# A nanobody against a hemerythrin-like protein

The binder covers a largely helical surface on a hemerythrin-like domain-containing protein from Actinophytocola. Threonine, alanine and leucine side chains offer a patch for nonpolar packing, while arginine, lysine, glutamate and aspartate offer partners for hydrogen bonds and salt bridges.

Target sequence: MNDRLTAFGNQLIESHIRLRELLARLRDGTYTGVDLATHCLTFCAVLTAHHSAEDDEGFPVLAQHFPELRAVLTELKHDHRQVAEVLDRLKDVPTMDVVTAERELDTLAALLETHLVYEEKKLVAALNQLAPTHEEARALANAVTLSQP

Starting binder, a 125-residue nanobody: EVQLVESGGGVVQPGGSLRLSCAASGFTFSDYNMYWYRQAAGIERELIAAIFYDGQTVYVDSVKGRFTISRDNSENTMYLQMNSLRAEDTGLYYCARRGPRRNRRRYRFGRTYSWGQGTLVTVSS

A model of the two together, with the target as the first chain:
Amino acid sequence: MNDRLTAFGNQLIESHIRLRELLARLRDGTYTGVDLATHCLTFCAVLTAHHSAEDDEGFPVLAQHFPELRAVLTELKHDHRQVAEVLDRLKDVPTMDVVTAERELDTLAALLETHLVYEEKKLVAALNQLAPTHEEARALANAVTLSQP
Amino acid sequence: EVQLVESGGGVVQPGGSLRLSCAASGFTFSDYNMYWYRQAAGIERELIAAIFYDGQTVYVDSVKGRFTISRDNSENTMYLQMNSLRAEDTGLYYCARRGPRRNRRRYRFGRTYSWGQGTLVTVSS
Repeated sequence: MNDRLTAFGNQLIESHIRLRELLARLRDGTYTGVDLATHCLTFCAVLTAHHSAEDDEGFPVLAQHFPELRAVLTELKHDHRQVAEVLDRLKDVPTMDVVTAERELDTLAALLETHLVYEEKKLVAALNQLAPTHEEARALANAVTLSQP
Repeated sequence: EVQLVESGGGVVQPGGSLRLSCAASGFTFSDYNMYWYRQAAGIERELIAAIFYDGQTVYVDSVKGRFTISRDNSENTMYLQMNSLRAEDTGLYYCARRGPRRNRRRYRFGRTYSWGQGTLVTVSS
């Protein structure tokens, strides 16, 4: 029996709130110059790890327990590839001019917002209903929590 | 001055189609991501689709498979092809571009969008 604070769907929502907040700070002028590049690269690493844990660990568990979600999970993995293309370009943020960096961050924000809304709509209830094995619970925990920022 | 002018709205029956256009001027159109937003009565404007400077697209779930966003950079125009229209698609449709950074206290007021005037789509039986 999972209490509400430890339910995997609720943890995913909390992680996504944190991702949205971090991205908003990159876009609202909180950071400039070297600080912008540093925090942007850190965010990109956190987001990459989150999507990798979803693709490699969490989604396989969901696909096994909820075969009806397999098409949704395929769509979500495609979204992750689109995001990864932008993150790959953002590796160059230390040498980008500010207009280029803003455009890439705006692209990332649109991709991520549509992706996170869809993922939450489709997966949160299933994640909260799941009764996983110990091994599955570890995989899900990796997928729904963020790496150290 | 940035100008965005939407057109193509109208009244259509459920299941019908409309094609919206957004004519842009006052900026280098091909350098910018472009957006369609929709506003139903009593609701905040919501993003429905975006087309990026590199041509990639994104859609919210409620319009996937029914709407297609496109751009013609040579004509400085963005389009939204809307098929299989439903009553809930009724609303005022805006094209948008992200606005420039405010230089007063760098981001104190945040960045705004540049908006068109909107074009009304009514889906009624």

All structures and binding effects described here come from computation rather than measurement. Numbering is sequential along each chain and follows no antibody scheme; CDR1, CDR2 and CDR3 are the binder's variable loops. Each mutant is made from the best design so far, and its replacements carry forward only if predicted binding improves.

## 1. F29L, F52A and Q56K

The change is F29L, F52A and Q56K, and the predicted hold on the target is looser. In the binder's CDR2, Phe52 rests against target Thr107, Ala110 and Leu111, whereas Ala52 reaches only Thr107. Binder Lys56 turns a hydrogen bond with target Glu85 into a salt bridge and adds packing, but brings positive charge near target Arg89. Binder position 29 makes no lasting contact either way. Lost packing or repulsion could explain the result.

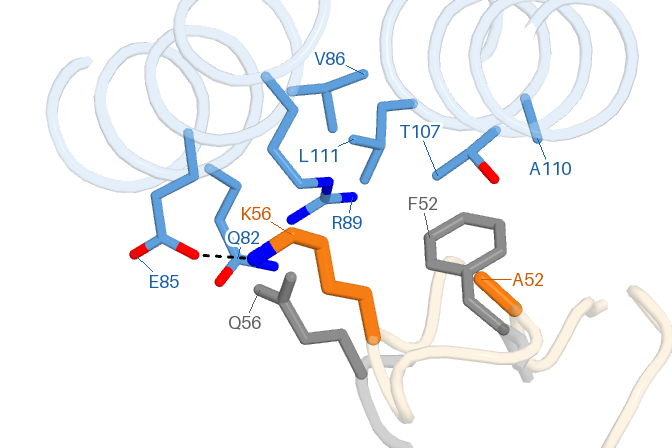
Q56K and F52A near target Glu85, Arg89, Thr107 and Leu111, with old side chains gray, new ones orange and target residues blue. In every panel, a dashed line is a polar contact in that particular model; some don't hold up in repeat predictions, and the text doesn't count them.

## 2. N33S

For N33S, the computed verdict is a large loss. Binder Asn33, in CDR1, hydrogen-bonds to target Thr107, and the mutant cannot be placed reliably on the target. Serine is also polar, but may be too short to make this bond.

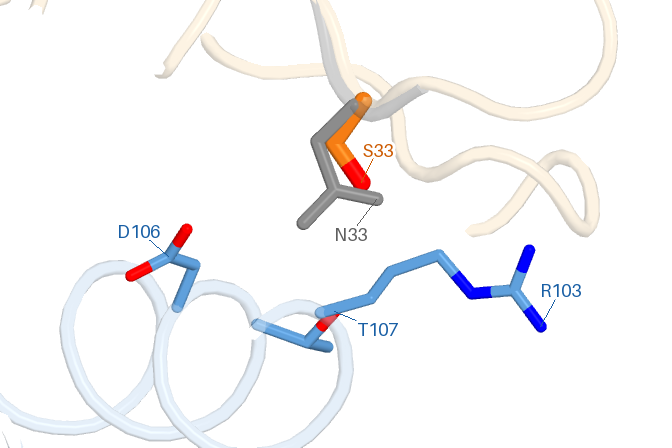
N33S overlaid on the earlier pose, beside target Arg103, Asp106 and Thr107.

## 3. Y35W

In predicted binding, Y35W falls far below the best design so far. Binder Tyr35, in CDR1, only grazes target Asp106 and Ala110, yet tryptophan leaves the binding arrangement uncertain. Such light contacts explain little, though the larger ring may lack room.

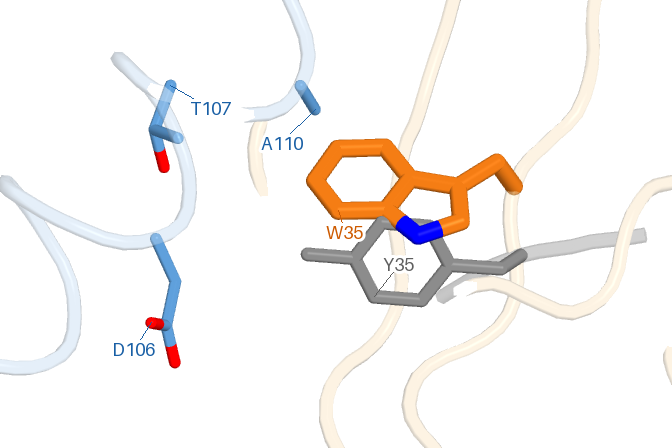
Y35W beside target Asp106, Thr107 and Ala110.

## 4. N33H, Y53H and D54Q

The mutant with N33H, Y53H and D54Q is modelled to engage the target much less strongly. Beforehand, binder Asn33 hydrogen-bonds to target Thr107, binder Tyr53 to target Arg89 and Glu104, and binder Asp54 forms a salt bridge with that same arginine. Afterwards no dependable complex emerges. Histidines alter hydrogen-bond geometry and glutamine removes a charge, so any of the replacements could contribute.

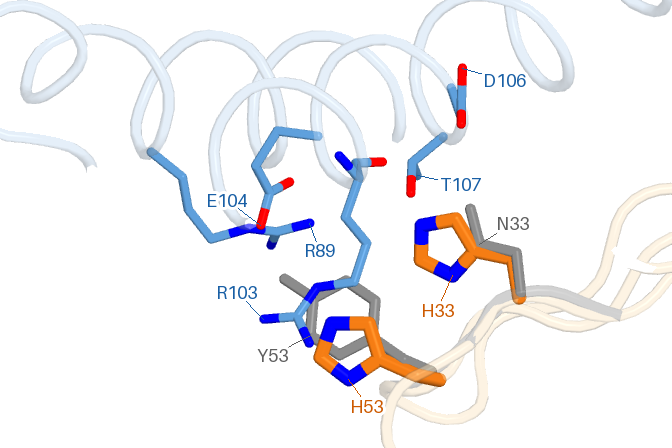
N33H and Y53H overlaid on the earlier pose, near target Arg89, Glu104 and Thr107.

## 5. D31G, N33R and D54E

With D31G, N33R and D54E, the target is expected to find the binder a far looser partner. The original residues bond to target Arg103 (through backbone), Thr107 and Arg89, respectively; the mutant's placement is unresolved. Glycine may loosen CDR1, arginine may crowd the interface, and glutamate may hold its charge too far out. These possibilities cannot be separated.

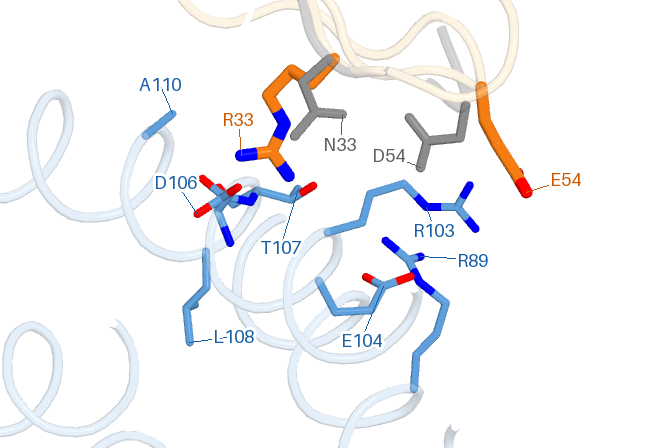
N33R and D54E overlaid on the earlier pose, near target Arg89, Arg103 and Thr107.

## 6. F29L, V58A and R101P

The change is F29L, V58A and R101P, and the predicted hold is much looser. Binder Val58 lies against target Leu111 and Thr114, binder Arg101 pairs with target Glu102, and binder Phe29 has no regular partner. The mutant yields no trustworthy pose. It loses nonpolar bulk in CDR2 and trades a CDR3 charge for a backbone constraint, but no single replacement can be blamed.

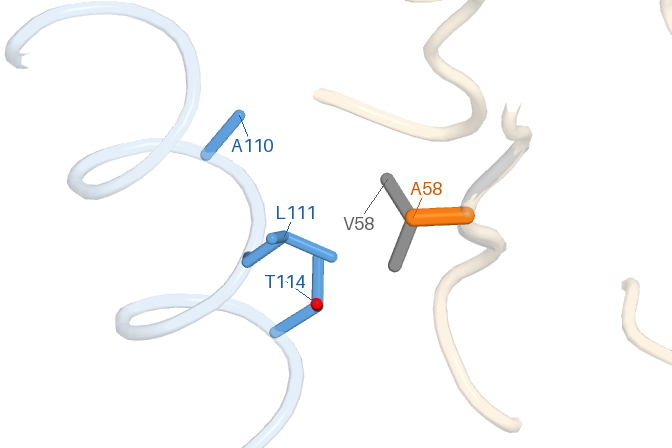
V58A overlaid on the earlier pose, beside target Ala110, Leu111 and Thr114.

## 7. R98P

For R98P, the computed verdict is neutral. Binder Arg98, in CDR3, forms a salt bridge with target Asp106 but sits near the like charge of target Arg27. Proline keeps only the packing against Asp106, so lost attraction and relieved repulsion may roughly cancel. The binder also shifts: its Arg111 meets target Arg27, while its Asp54 and Gln56 lose their bonds to target Arg89 and Glu85.

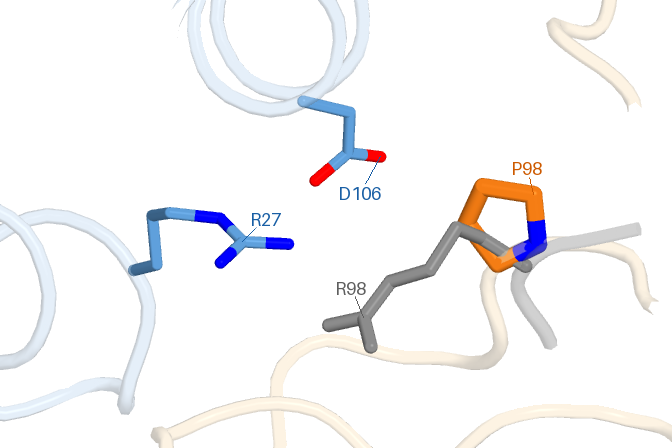
R98P with target Arg27 and Asp106.

## 8. Y53L

Predicted binding of Y53L greatly underperforms the best design so far. Binder Tyr53, in CDR2, lies against target Arg103 and Glu104 and hydrogen-bonds to Arg89 and Glu104. With leucine, no convincing complex is found. This charged region probably favors a flat ring with a polar tip, and leucine offers neither.

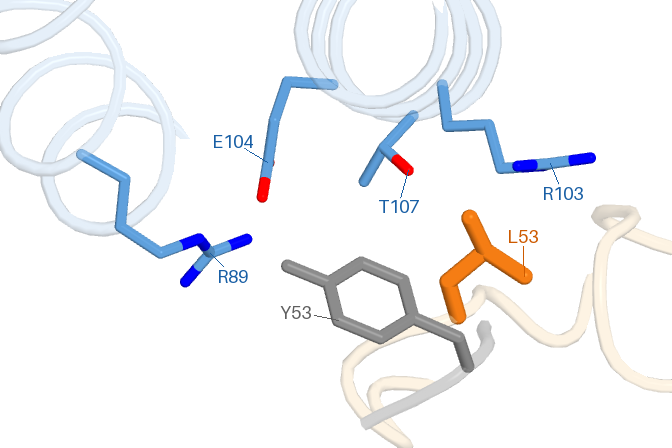
Y53L among target Arg89, Arg103, Glu104 and Thr107.

## 9. R111H

With R111H, the target is expected to find the binder an essentially unchanged partner. Binder Arg111, in CDR3, forms salt bridges with target Glu102 and Asp106; histidine instead leans on target Arg27. Binder Gln56 also loses its bond to target Glu85. The bridges may be worth little overall, as is common where water competes for the charges.

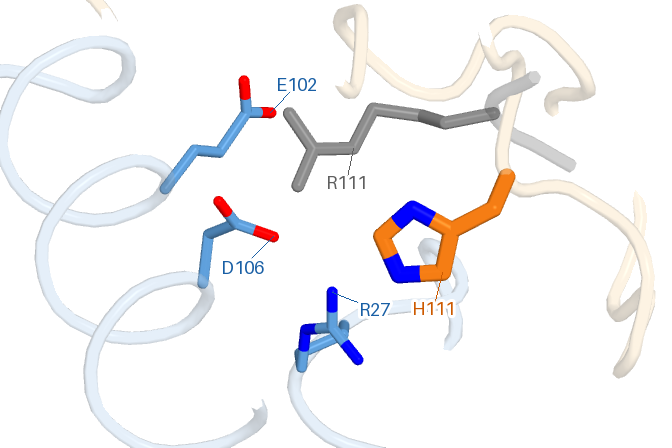
R111H with target Arg27, Glu102 and Asp106.

## 10. F52A, R101P and R105N

The mutant with F52A, R101P and R105N is modelled to engage the target far less strongly. It removes the ring that covers target Thr107, Ala110 and Leu111, along with the charge that pairs with target Glu102. Binder Arg105 has no persistent contact to lose. Reduced packing is a plausible cause, but the new pose is too uncertain to tell. The starting binder remains the best design so far.

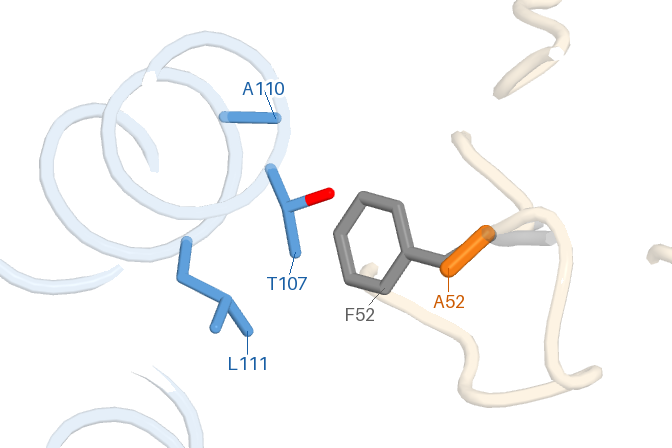
F52A overlaid on the earlier pose, beside target Thr107, Ala110 and Leu111.

## 11. F52L, R105G and T112V

The change is F52L, R105G and T112V, and the predicted hold is tighter, so all three carry forward. Binder Leu52 gives up target Ala110 but still reaches Thr107 and, unlike alanine, Leu111. Binder positions 105 and 112 make no stable contact before or after, though they may influence the shape of CDR3.

Elsewhere, binder Asn33 and Tyr35 gain hydrogen bonds to target Asp106. Binder Pro100 settles against target Glu102 as binder Arg101 lets go, and binder Gln56 loses its bond to target Glu85. Credit belongs to the combination.

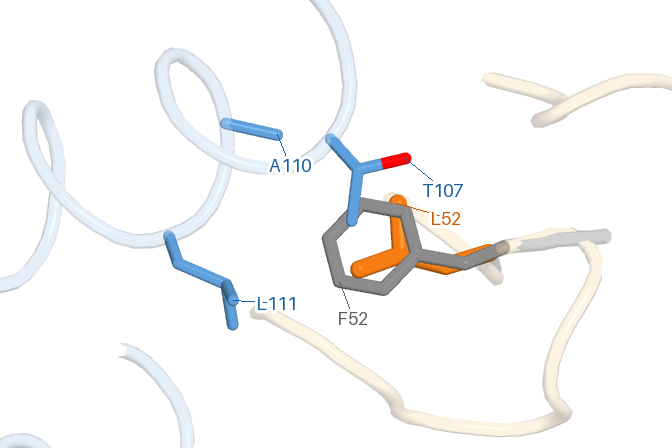
F52L beside target Thr107, Ala110 and Leu111.

## 12. Q56M

For Q56M, the computed verdict is a gain, and the replacement is kept. Binder Gln56 by now touches and hydrogen-bonds to target Gln82. Methionine gives up that bond and lies across target Gln82, Glu85 and Leu111. Its flexible, nonpolar chain probably extends the packing around Leu111 without lysine's charge. In CDR3, binder Tyr107 gains packing against target Glu102, and binder Phe109 moves from target Val98 to Leu26.

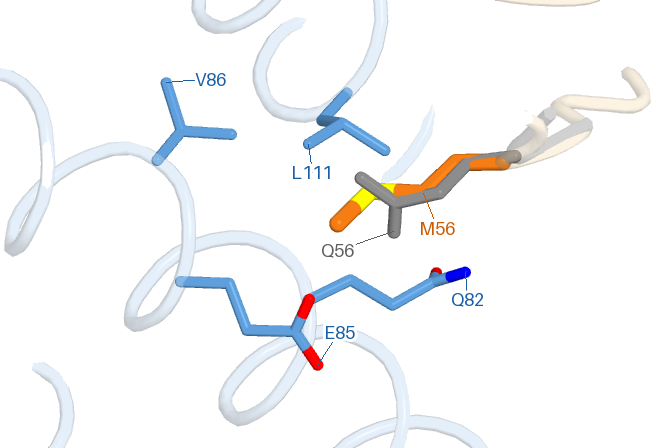
Q56M among target Gln82, Glu85, Val86 and Leu111.

## 13. R108P

Predicted binding of R108P falls far short of the best design so far. Binder Arg108, in CDR3, touches target Asp28, whereas proline meets target Glu113 in a shifted pose. New contacts appear, including a salt bridge from binder Arg101 to target Glu102. However, binder Leu52, Met56 and Tyr107 lose their packing against target Leu111, Glu85 and Glu102, respectively, which may cost more than the shift returns.

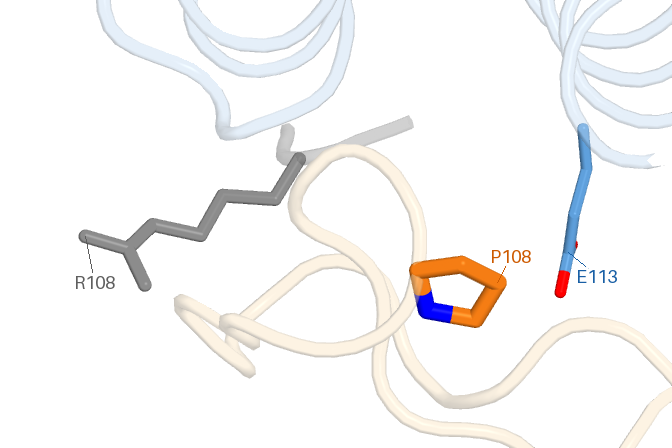
R108P beside target Glu113, with the old binder overlaid on the new pose.

## 14. R98P, R108P and Y113D

The mutant with R98P, R108P and Y113D is modelled to engage the target more strongly, and all three carry forward. Binder Arg98 now lies near target Arg27 without a compensating salt bridge, so proline, which makes no lasting contact, may relieve repulsion. Binder Pro108 again meets target Glu113, while the binder's own position 113 has no steady partner either way.

The pose shifts. In the binder's framework, Asp61 gains a salt bridge to target Lys122 and Lys64 meets target Tyr118; in CDR3, Arg104 gains a backbone hydrogen bond with target Arg27. Binder Asn33 and Tyr35 lose their bonds to target Asp106. R108P alone is strongly unfavorable in the predictions, so the accompanying replacements evidently matter.

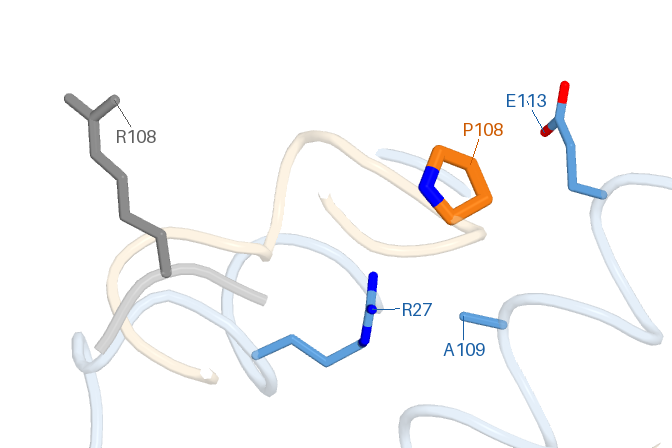
R108P with target Arg27, Ala109 and Glu113, the old binder overlaid on the new pose.

## 15. V58A

With V58A, the target is expected to find the binder a tighter partner, and the replacement is kept. Alanine retains valine's contact with target Thr114 and loses Leu111, while neighboring binder Thr57 gains a backbone hydrogen bond with target Gln82. The smaller side chain may let this part of CDR2 settle closer. Mutant 6 also contains V58A, but with other replacements and in an earlier design.

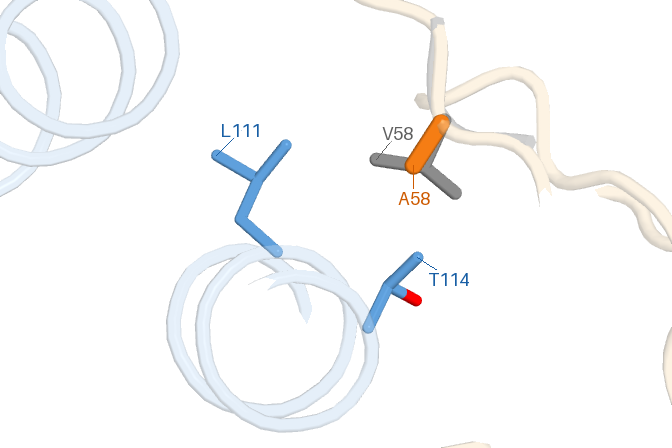
V58A beside target Leu111 and Thr114.

## 16. Y35F, D54N and R104N

The change is Y35F, D54N and R104N, and the predicted hold is far looser, so none is kept. Binder Asp54 and Arg104 form salt bridges with target Arg89 and Asp106, respectively, which neutral asparagines cannot preserve. Binder Tyr35, just brushing target Ala110, loses its hydroxyl. Lost charge pairing is a reasonable explanation, but the mutant has no reliable pose and the effects cannot be disentangled.

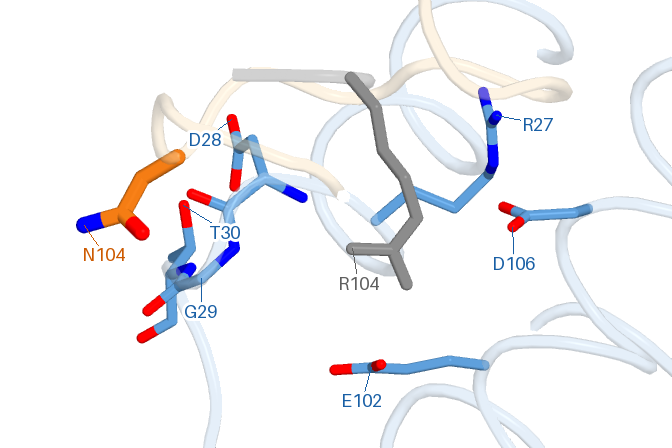
R104N overlaid on the earlier pose, near target Arg27, Glu102 and Asp106.

## What this target wants from a binder

The best design overall is mutant 15, predicted to bind far better than the start and modelled with a confident interface. It carries F52L, Q56M, V58A, R98P, R105G, R108P, T112V and Y113D.

Final sequence: EVQLVESGGGVVQPGGSLRLSCAASGFTFSDYNMYWYRQAAGIERELIAAILYDGMTAYVDSVKGRFTISRDNSENTMYLQMNSLRAEDTGLYYCARPGPRRNRGRYPFGRVDSWGQGTLVTVSS

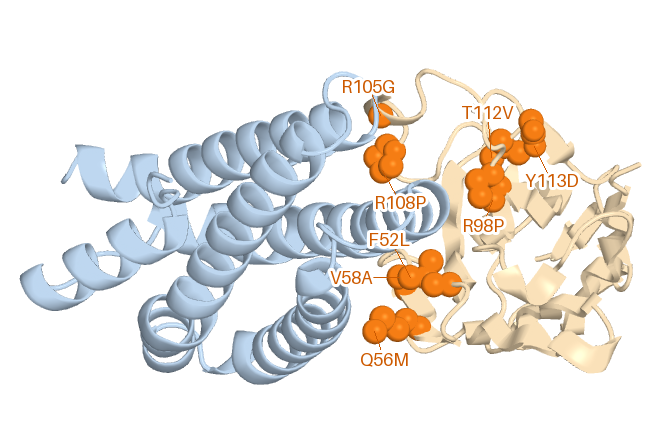
The final complex, with the target pale blue, the binder pale orange and side chains that differ from the start as orange spheres.

The predictions favor nonpolar CDR2 side chains of suitable size: binder Leu52 on target Thr107 and Leu111, binder Met56 across target Gln82, Glu85, Val86 and Leu111, and, in the final pose, a small binder Ala58 against target Thr114.

Around this patch they favor matched polar groups. Binder Asn33 hydrogen-bonds to target Thr107, and the aromatic binder Tyr53 to target Glu104. Binder Asp31 pairs with target Arg103, Asp54 with target Arg89, Asp61 with target Lys121 and Lys122, and Arg104 with target Asp106, although none of these charged binder residues is tested alone. The favored CDR3 has fewer arginines and places its Pro108 and Phe109 at target Ala110 and Glu113.

The predictions argue against shortening binder Asn33, enlarging Tyr35, exchanging Tyr53 for leucine, or introducing Pro108 by itself. Alanine at binder position 52 and replacements of Asp54 also look unfavorable, though that evidence comes only from combined replacements.